The target is the phage XkdN-like protein from Eubacteriales.

Target sequence: MEQNKEDVFKRFLAKAEKRAEEKKIHRTCLVRVPSMDERIRIRGLSKQEIAEVSEIDNTDDPYAGDKYSVYIATVEPDLKAVAKQMKEDGNIQEYTDVVDIFEIYEIRQMAEKIMELSGVSGKNKIEVIEESLKN

Starting minibinder: MKKKIGIFGFLRLIRKSVEKNGGSDEVVEEFLEELIEEGYLDPDDPDFDMYLRAFYFFVDYLREQQ

In silico complex, binder last:
Amino acid sequence: MEQNKEDVFKRFLAKAEKRAEEKKIHRTCLVRVPSMDERIRIRGLSKQEIAEVSEIDNTDDPYAGDKYSVYIATVEPDLKAVAKQMKEDGNIQEYTDVVDIFEIYEIRQMAEKIMELSGVSGKNKIEVIEESLKN
Amino acid sequence: MKKKIGIFGFLRLIRKSVEKNGGSDEVVEEFLEELIEEGYLDPDDPDFDMYLRAFYFFVDYLREQQ
């Protein structure tokens, strides 16, 4: 290894500070929803929110939890404001019905991304690059 | 997946099993095998790794609630 030790320290410190700041805020991402040709910004959930959503039990709709996760995790557009308007117009019965504007496969994929943003991801693992040949 | 119930439906199945049977490693691994056998988790599915990690993530979460 011929790297300057100060350069390695500075590079690692910069990465560490960036990671610490990222962990203080909800992770978000922008996704394209094909059925509407729109860009939707979603966020990850806290552990408490994951627990709350995972308790939803609707034997008539196996995707009820996924729908609720999309409802609470959509940050742009303001999906709750859209729901309010659609309910006032008589187009939906409950606020969470607003998510039915999406196709089921889109709701499923958004919920999976929401869980990934919540920290449930990682096919990554550490990689051994070099081992000492002599003990 | 043969039985698609969404990721949060999947988490609910885990919650029910841990509440009923406990969260020991042996019980958890047996339940995972059951989920695969019943079609809730499919090793050939592109999202298998994500669901498997969600499984262990949520089992760890439930253990911390104990």
């Amino acid at each position: 290894m011929e790297q300057n030790k100060e350069d390695v320290f500075k590079r690692f410190l910069a990465k560490a500070e960036k990671r610490a700041e990222e962990k203080k805020i909800h992770r978000t991402c922008l996704v394209r929803v094909p059925s509407m040709d729109e860009r939707i910004r979603i966020r990850g959930l806290s552990k408490q929110e994951i627990a709350e959503v995972s308790e939803i039990d609707n034997t008539d709709d196996p995707y009820a939890g996924d729908k609720y996760s999309v409802y609470i995790a959509t940050v742009e557009p303001d999906l709750k404001a859209v729901a309010k308007q659609m309910k006032e117009d008589g187009n939906i019965q409950e606020y969470t019905d607003v998510v039915d504007i999406f196709e089921i496969y889109e709701i499923r994929q958004m919920a999976e991304k929401i869980m990934e943003l919540s920290g449930v991801s990682g096919k990554n693992k550490i990689e051994v690059i070099e081992e000492s040949l002599k003990n | 997946m043969k039985k698609k119930i969404g990721i949060f439906g999947f988490l609910r199945l885990i919650r029910k099993s841990v509440e009923k049977n406990g969260g020991s490693d042996e019980v958890v691994e047996e339940f995972l095998e059951e989920l695969i056998e019943e079609g809730y988790l499919d090793p050939d599915d592109p999202d298998f790794d994500m669901y498997l990690r969600a499984f262990y993530f949520f089992v760890d979460y439930l253990r911390e609630q104990q």

All structures, and all verdicts on whether binding rises, falls or holds, are computed rather than measured.

The first mutant is D47E/D49M. In the starting binder, our initial reference, D47 sits near the like charge of target E112, and D49 rests on target K123. Predicted binding is essentially unchanged, so neither replacement is kept. E47 leaves the charge mismatch in place, and M49 finds no stable partner.

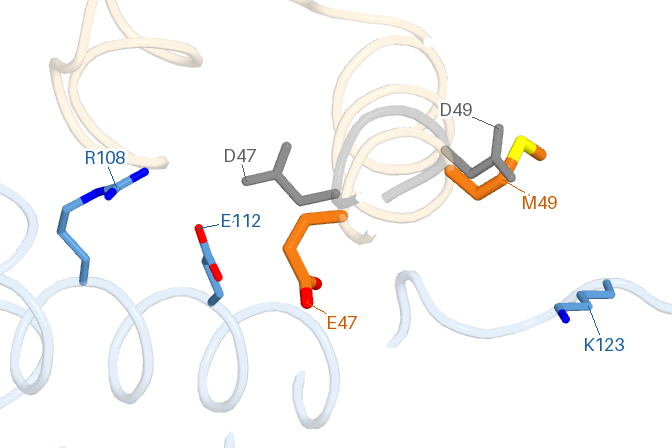
D47E/D49M near target R108, E112 and K123, with old side chains gray, new ones orange and target residues blue. Here and below, any dashes link polar atoms that lie close in one sampled model; the discussion ignores those that don't recur across predictions.

G6K replaces a loop glycine that just grazes target Y63 and D66. The predicted effect is strongly negative. The mutant cannot be placed reliably on the target, perhaps because this loop needs glycine's small size or backbone freedom.

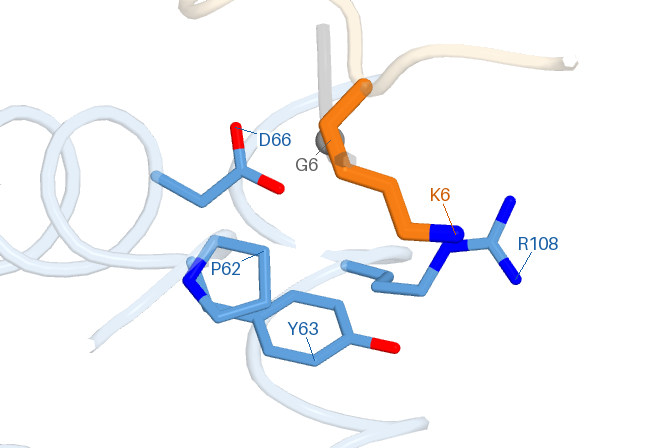
G6K with target P62, Y63, D66 and R108.

R12N/D47S changes a helix 1 arginine salt-bridged to target D57, along with the helix 3 aspartate beside target E112. The pair is computed to be favorable and becomes the reference. N12 hydrogen-bonds to the target backbone at S54 and I56, while S47 hydrogen-bonds to E112. Trading repulsion for a hydrogen bond plausibly helps, though either replacement could be responsible.

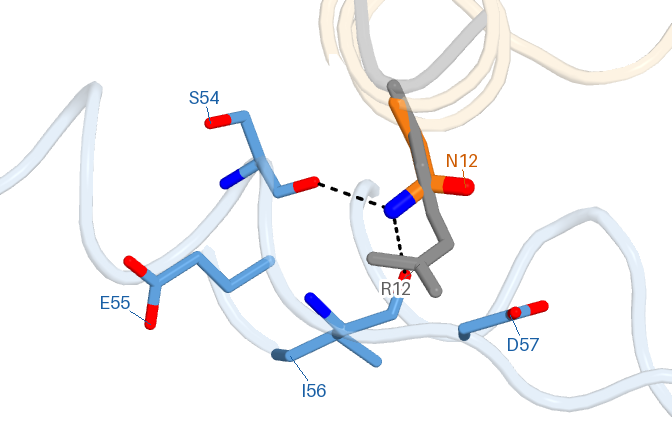
R12N with target S54, E55, I56 and D57.

In K4D/F57W, the outgoing lysine lies near positively charged target R108, and the phenylalanine lies against target K47, I50 and V120. The predicted effect is positive, and both replacements carry forward. D4 forms a salt bridge with R108 and hydrogen-bonds to target Y63; W57 meets the same partners with a larger ring. Charge matching and fuller coverage may both contribute, outweighing a lost hydrogen bond from binder Y51 to target E112.

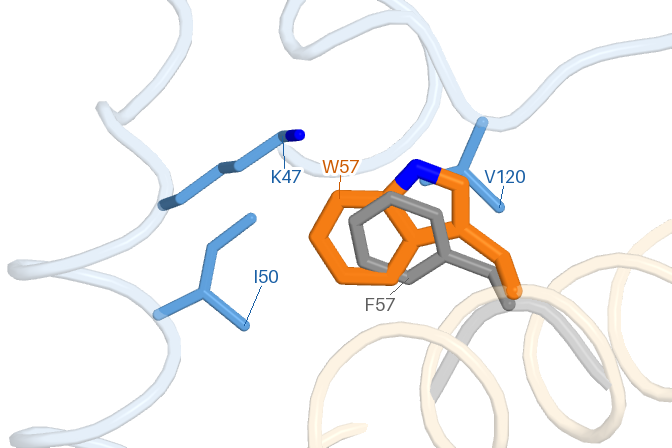
F57W with target K47, I50 and V120.

R15L replaces a helix 1 arginine that leans on target E55. The computed effect is neutral, and the reference stands. Leucine leans on E55 too, suggesting that a positive charge is dispensable here.

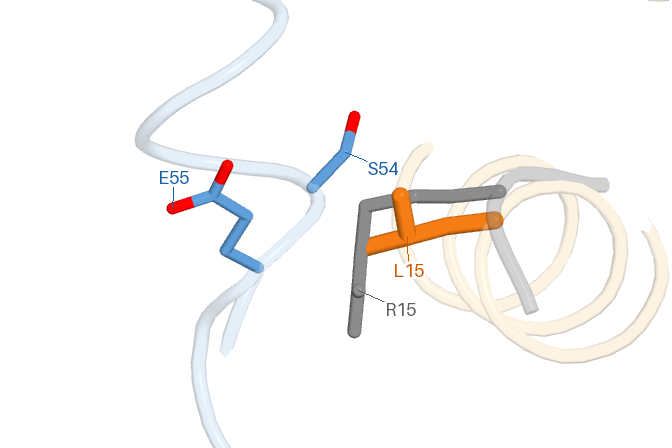
R15L with target S54 and E55.

D4F/I5L alters the loop where D4 engages target Y63 and R108 and I5 touches target P62. This is computed to be unfavorable. Both new side chains reach the same neighbors, but phenylalanine makes neither the salt bridge nor the hydrogen bonds, which probably explains the loss.

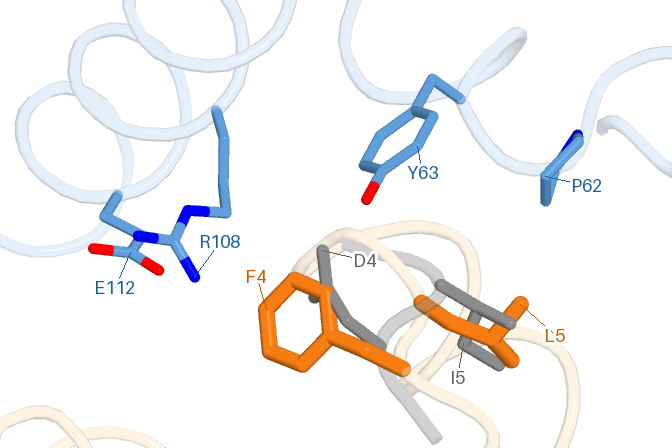
D4F/I5L with target P62, Y63, R108 and E112.

Y51W enlarges a helix 3 ring lying against target E112. Predicted binding holds level, and the tyrosine stays. W51 hydrogen-bonds to E112 and binder G6 and G9 gain backbone hydrogen bonds, but D4 loses its salt bridge to target R108, so the changes may cancel.

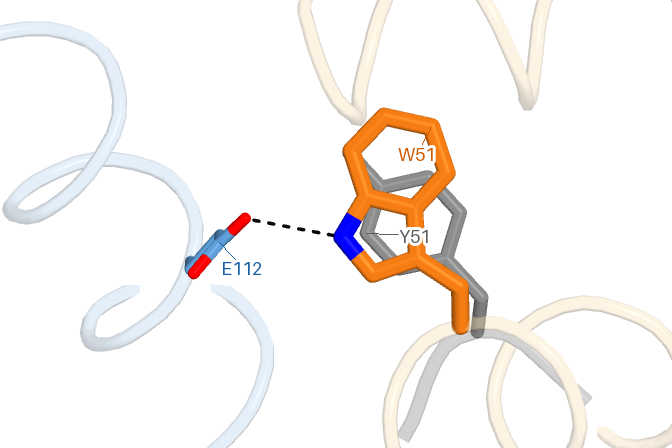
Y51W with target E112.

D4K/R15K puts lysines in place of the aspartate paired with target R108 and the arginine on target E55. The predicted effect is negative. K15 keeps its contact, whereas K4 only brushes target P62 and Y63. Since position 15 tolerates leucine, the charge reversal at 4 is the likelier cause.

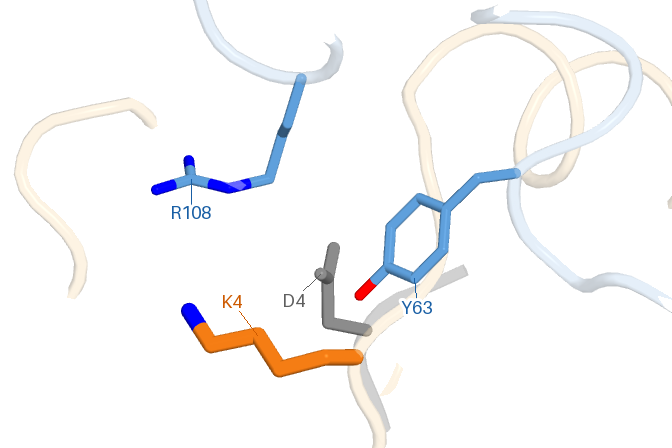
D4K with target Y63 and R108.

Next is R15E/F58Y, where the old residues contact target E55 and S54, respectively. It is computed to be highly unfavorable, and no dependable binding geometry emerges. Glutamate may repel E55, or the added hydroxyl may not fit; the two cannot be separated here.

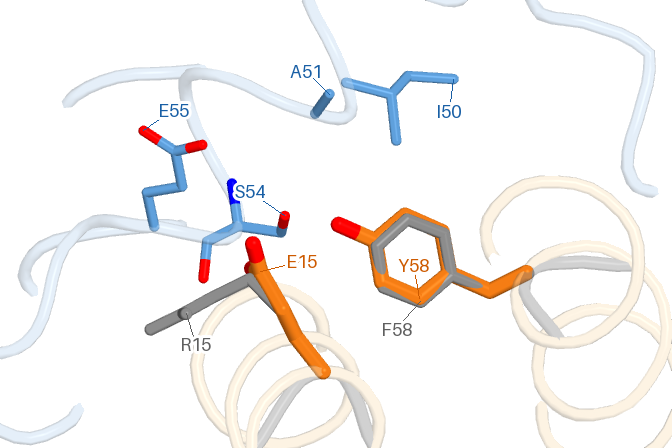
R15E/F58Y laid onto the reference's pose, with target I50, A51, S54 and E55.

A54V/Y61F concerns helix 3, where A54 scarcely reaches target V120 and Y61 covers target A51. The prediction hardly moves, and neither is adopted. V54 now meets V120 and F61 touches target K47 as well as A51, but binder F8 loses target I50 and S47 its hydrogen bond, possibly offsetting the gains.

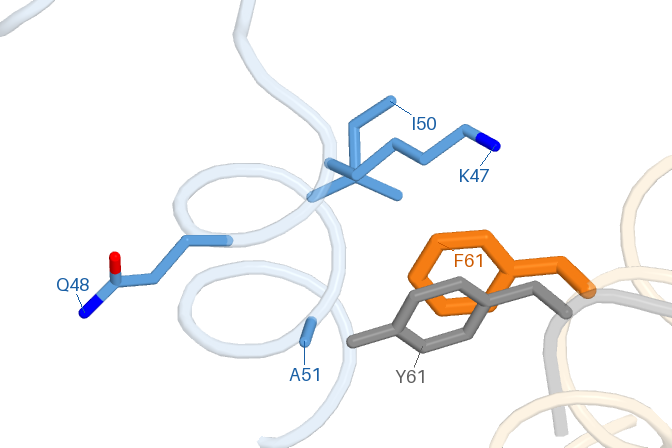
Y61F with target K47, Q48, I50 and A51.

F31L changes a helix 2 residue with no lasting target contact. Its computed effect is neutral, leaving the reference as it is. Leucine also stays clear of the target, which likely explains the tolerance.

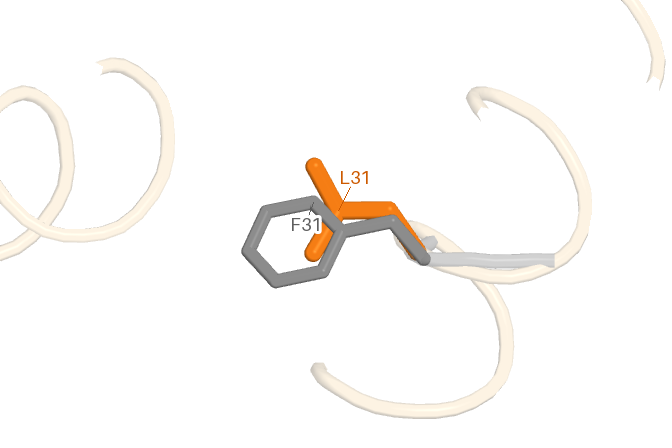
F31L, with no target residue near enough to draw.

N12W replaces the asparagine hydrogen-bonded to the backbone of target S54. The replacement is computed to be unfavorable. Tryptophan bonds to the backbone of target I56 and contacts D57 and N58, but binder D4 loses some of its hold on target Y63, and F8 loses target L45. The bulky ring may shift how the binder sits.

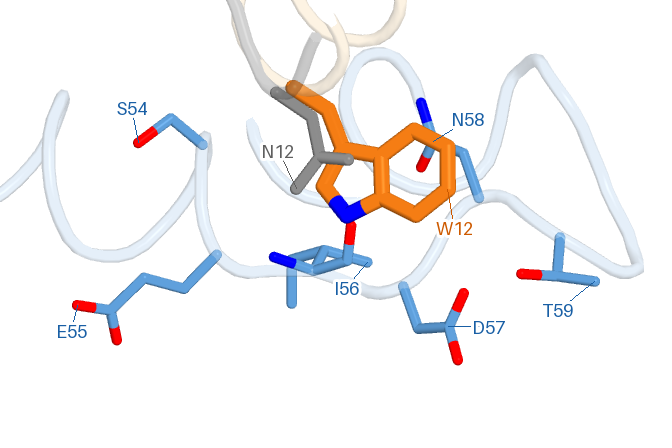
N12W with target residues S54 through T59.

F8Y adds a hydroxyl to a helix 1 ring surrounded by target L45, I50, V53, G65, D66, S69, A111 and M115. The predicted effect is sharply negative. Tyrosine gains target S54 but loses L45 and A111, and binder I7, L11 and N12 shed contacts too. This largely nonpolar pocket seems to have no room for a hydroxyl.

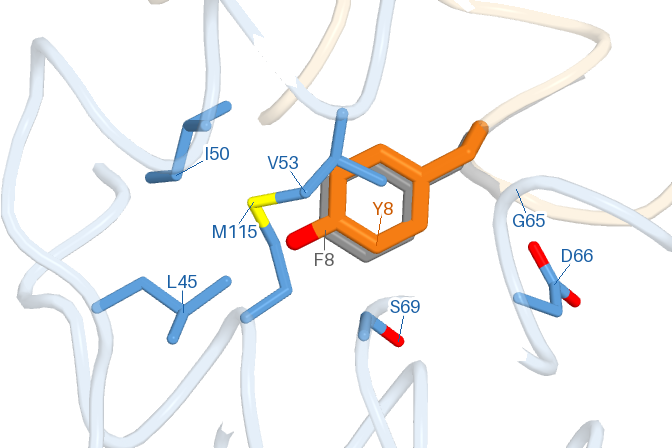
F8Y with target L45, I50, V53, G65, D66, S69 and M115.

S47F exchanges the serine hydrogen-bonded to target E112 for an aromatic ring. This is computed to be very unfavorable. Phenylalanine cannot make that bond and hardly reaches E112. Other mutants lose the bond at little predicted cost, so the ring's bulk or nonpolar character probably matters as well.

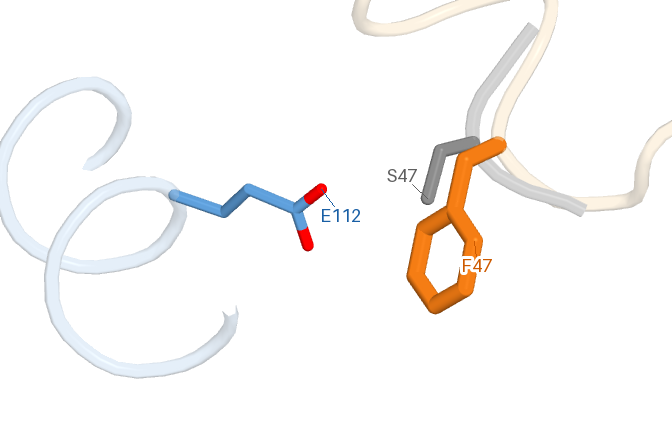
S47F with target E112.

R15D/M50E introduces acids where arginine touches target E55 and methionine touches target E112. A large negative effect is predicted. Each new carboxylate faces one of those glutamates, so repulsion is the natural explanation, though its share at each site is unknown.

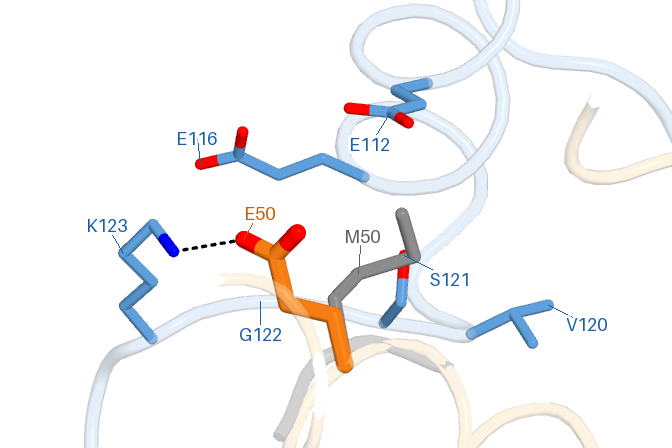
M50E with target E112, E116 and V120 through K123.

In I5F/L11P, the original side chains rest on target P62 and M115, respectively. The pair is computed to be strongly unfavorable. Both contacts disappear: F5 makes a backbone hydrogen bond to target Y63, and P11 meets target S54. Proline may also distort helix 1, close to the buried F8.

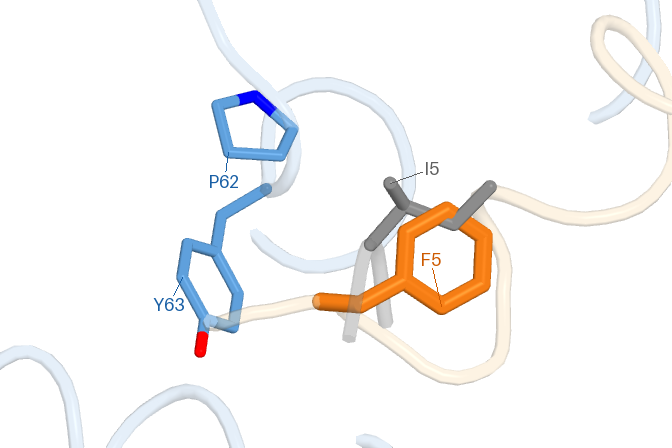
I5F with target P62 and Y63.

G9V/L11I places beta-branched residues in helix 1, where G9 skims target P62 and D66 and L11 contacts target M115. The predicted effect is markedly negative. V9 reaches target N58 and I11 touches S54 as well as M115, but binder I5 loses P62 and S47 its hydrogen bond. Branching near the backbone may crowd this closely fitted helix.

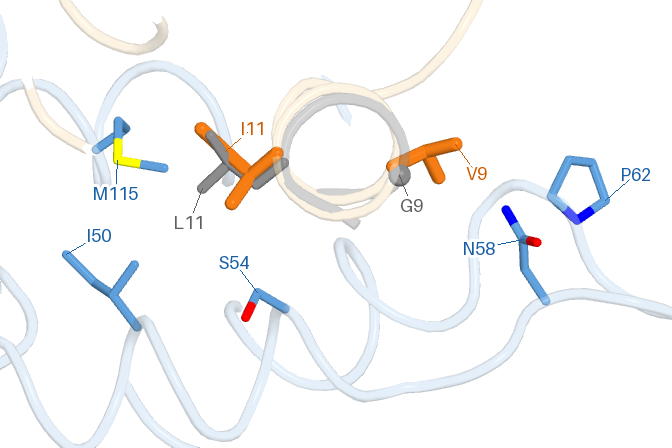
L11I and G9V with target I50, S54, N58, P62 and M115.

M50L replaces the helix 3 methionine lying against target E112. It is computed to be favorable and becomes the reference. Leucine keeps E112 and adds target E116, probably fitting against the aliphatic parts of both glutamates without bringing a charge.

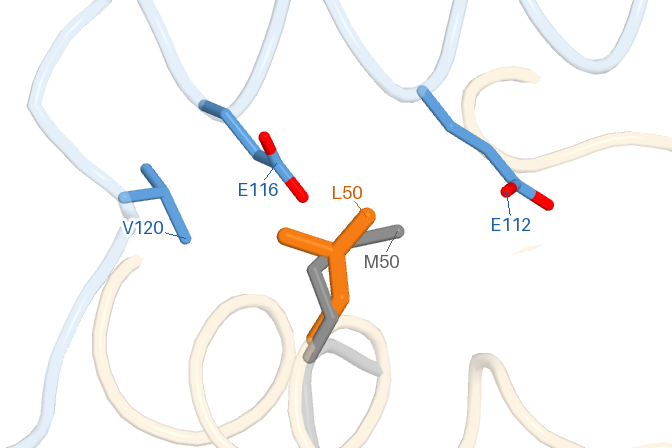
M50L with target E112, E116 and V120.

The best design is therefore K4D/R12N/D47S/M50L/F57W, with a confidently modelled interface and predicted binding far better than at the start.

Final sequence: MKKDIGIFGFLNLIRKSVEKNGGSDEVVEEFLEELIEEGYLDPDDPSFDLYLRAFYWFVDYLREQQ

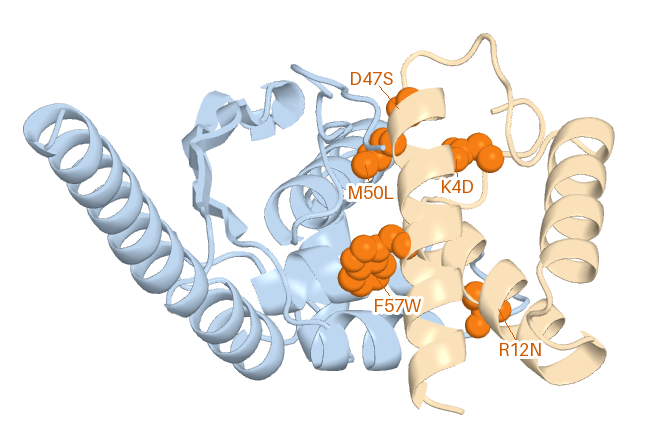
The final complex, with the target pale blue, the binder pale orange and side chains that differ from the start as orange spheres.

For this target, the predictions favor a nonpolar core built on binder F8, which fills the pocket lined by target L45, I50, V53, A111 and M115, with I7 and L11 alongside and W57 covering target I50 and V120. Around that core they favor an aspartate at binder position 4 for target R108 and Y63, a compact polar residue at 12 for the target backbone near S54, a small hydrogen-bond donor at 47 for target E112, and leucine at 50 against E112 and E116. Binder positions 15, 31, 49, 51, 54 and 61 allow some variation.

They argue against a hydroxyl on the binder's ring at 8, large aromatics at 12 or 47, and lysine in place of G6. On the evidence of paired replacements, it also seems best to avoid acids facing target E55 or E112, lysine facing target R108, and proline or beta-branching at the tested helix 1 positions 9 and 11.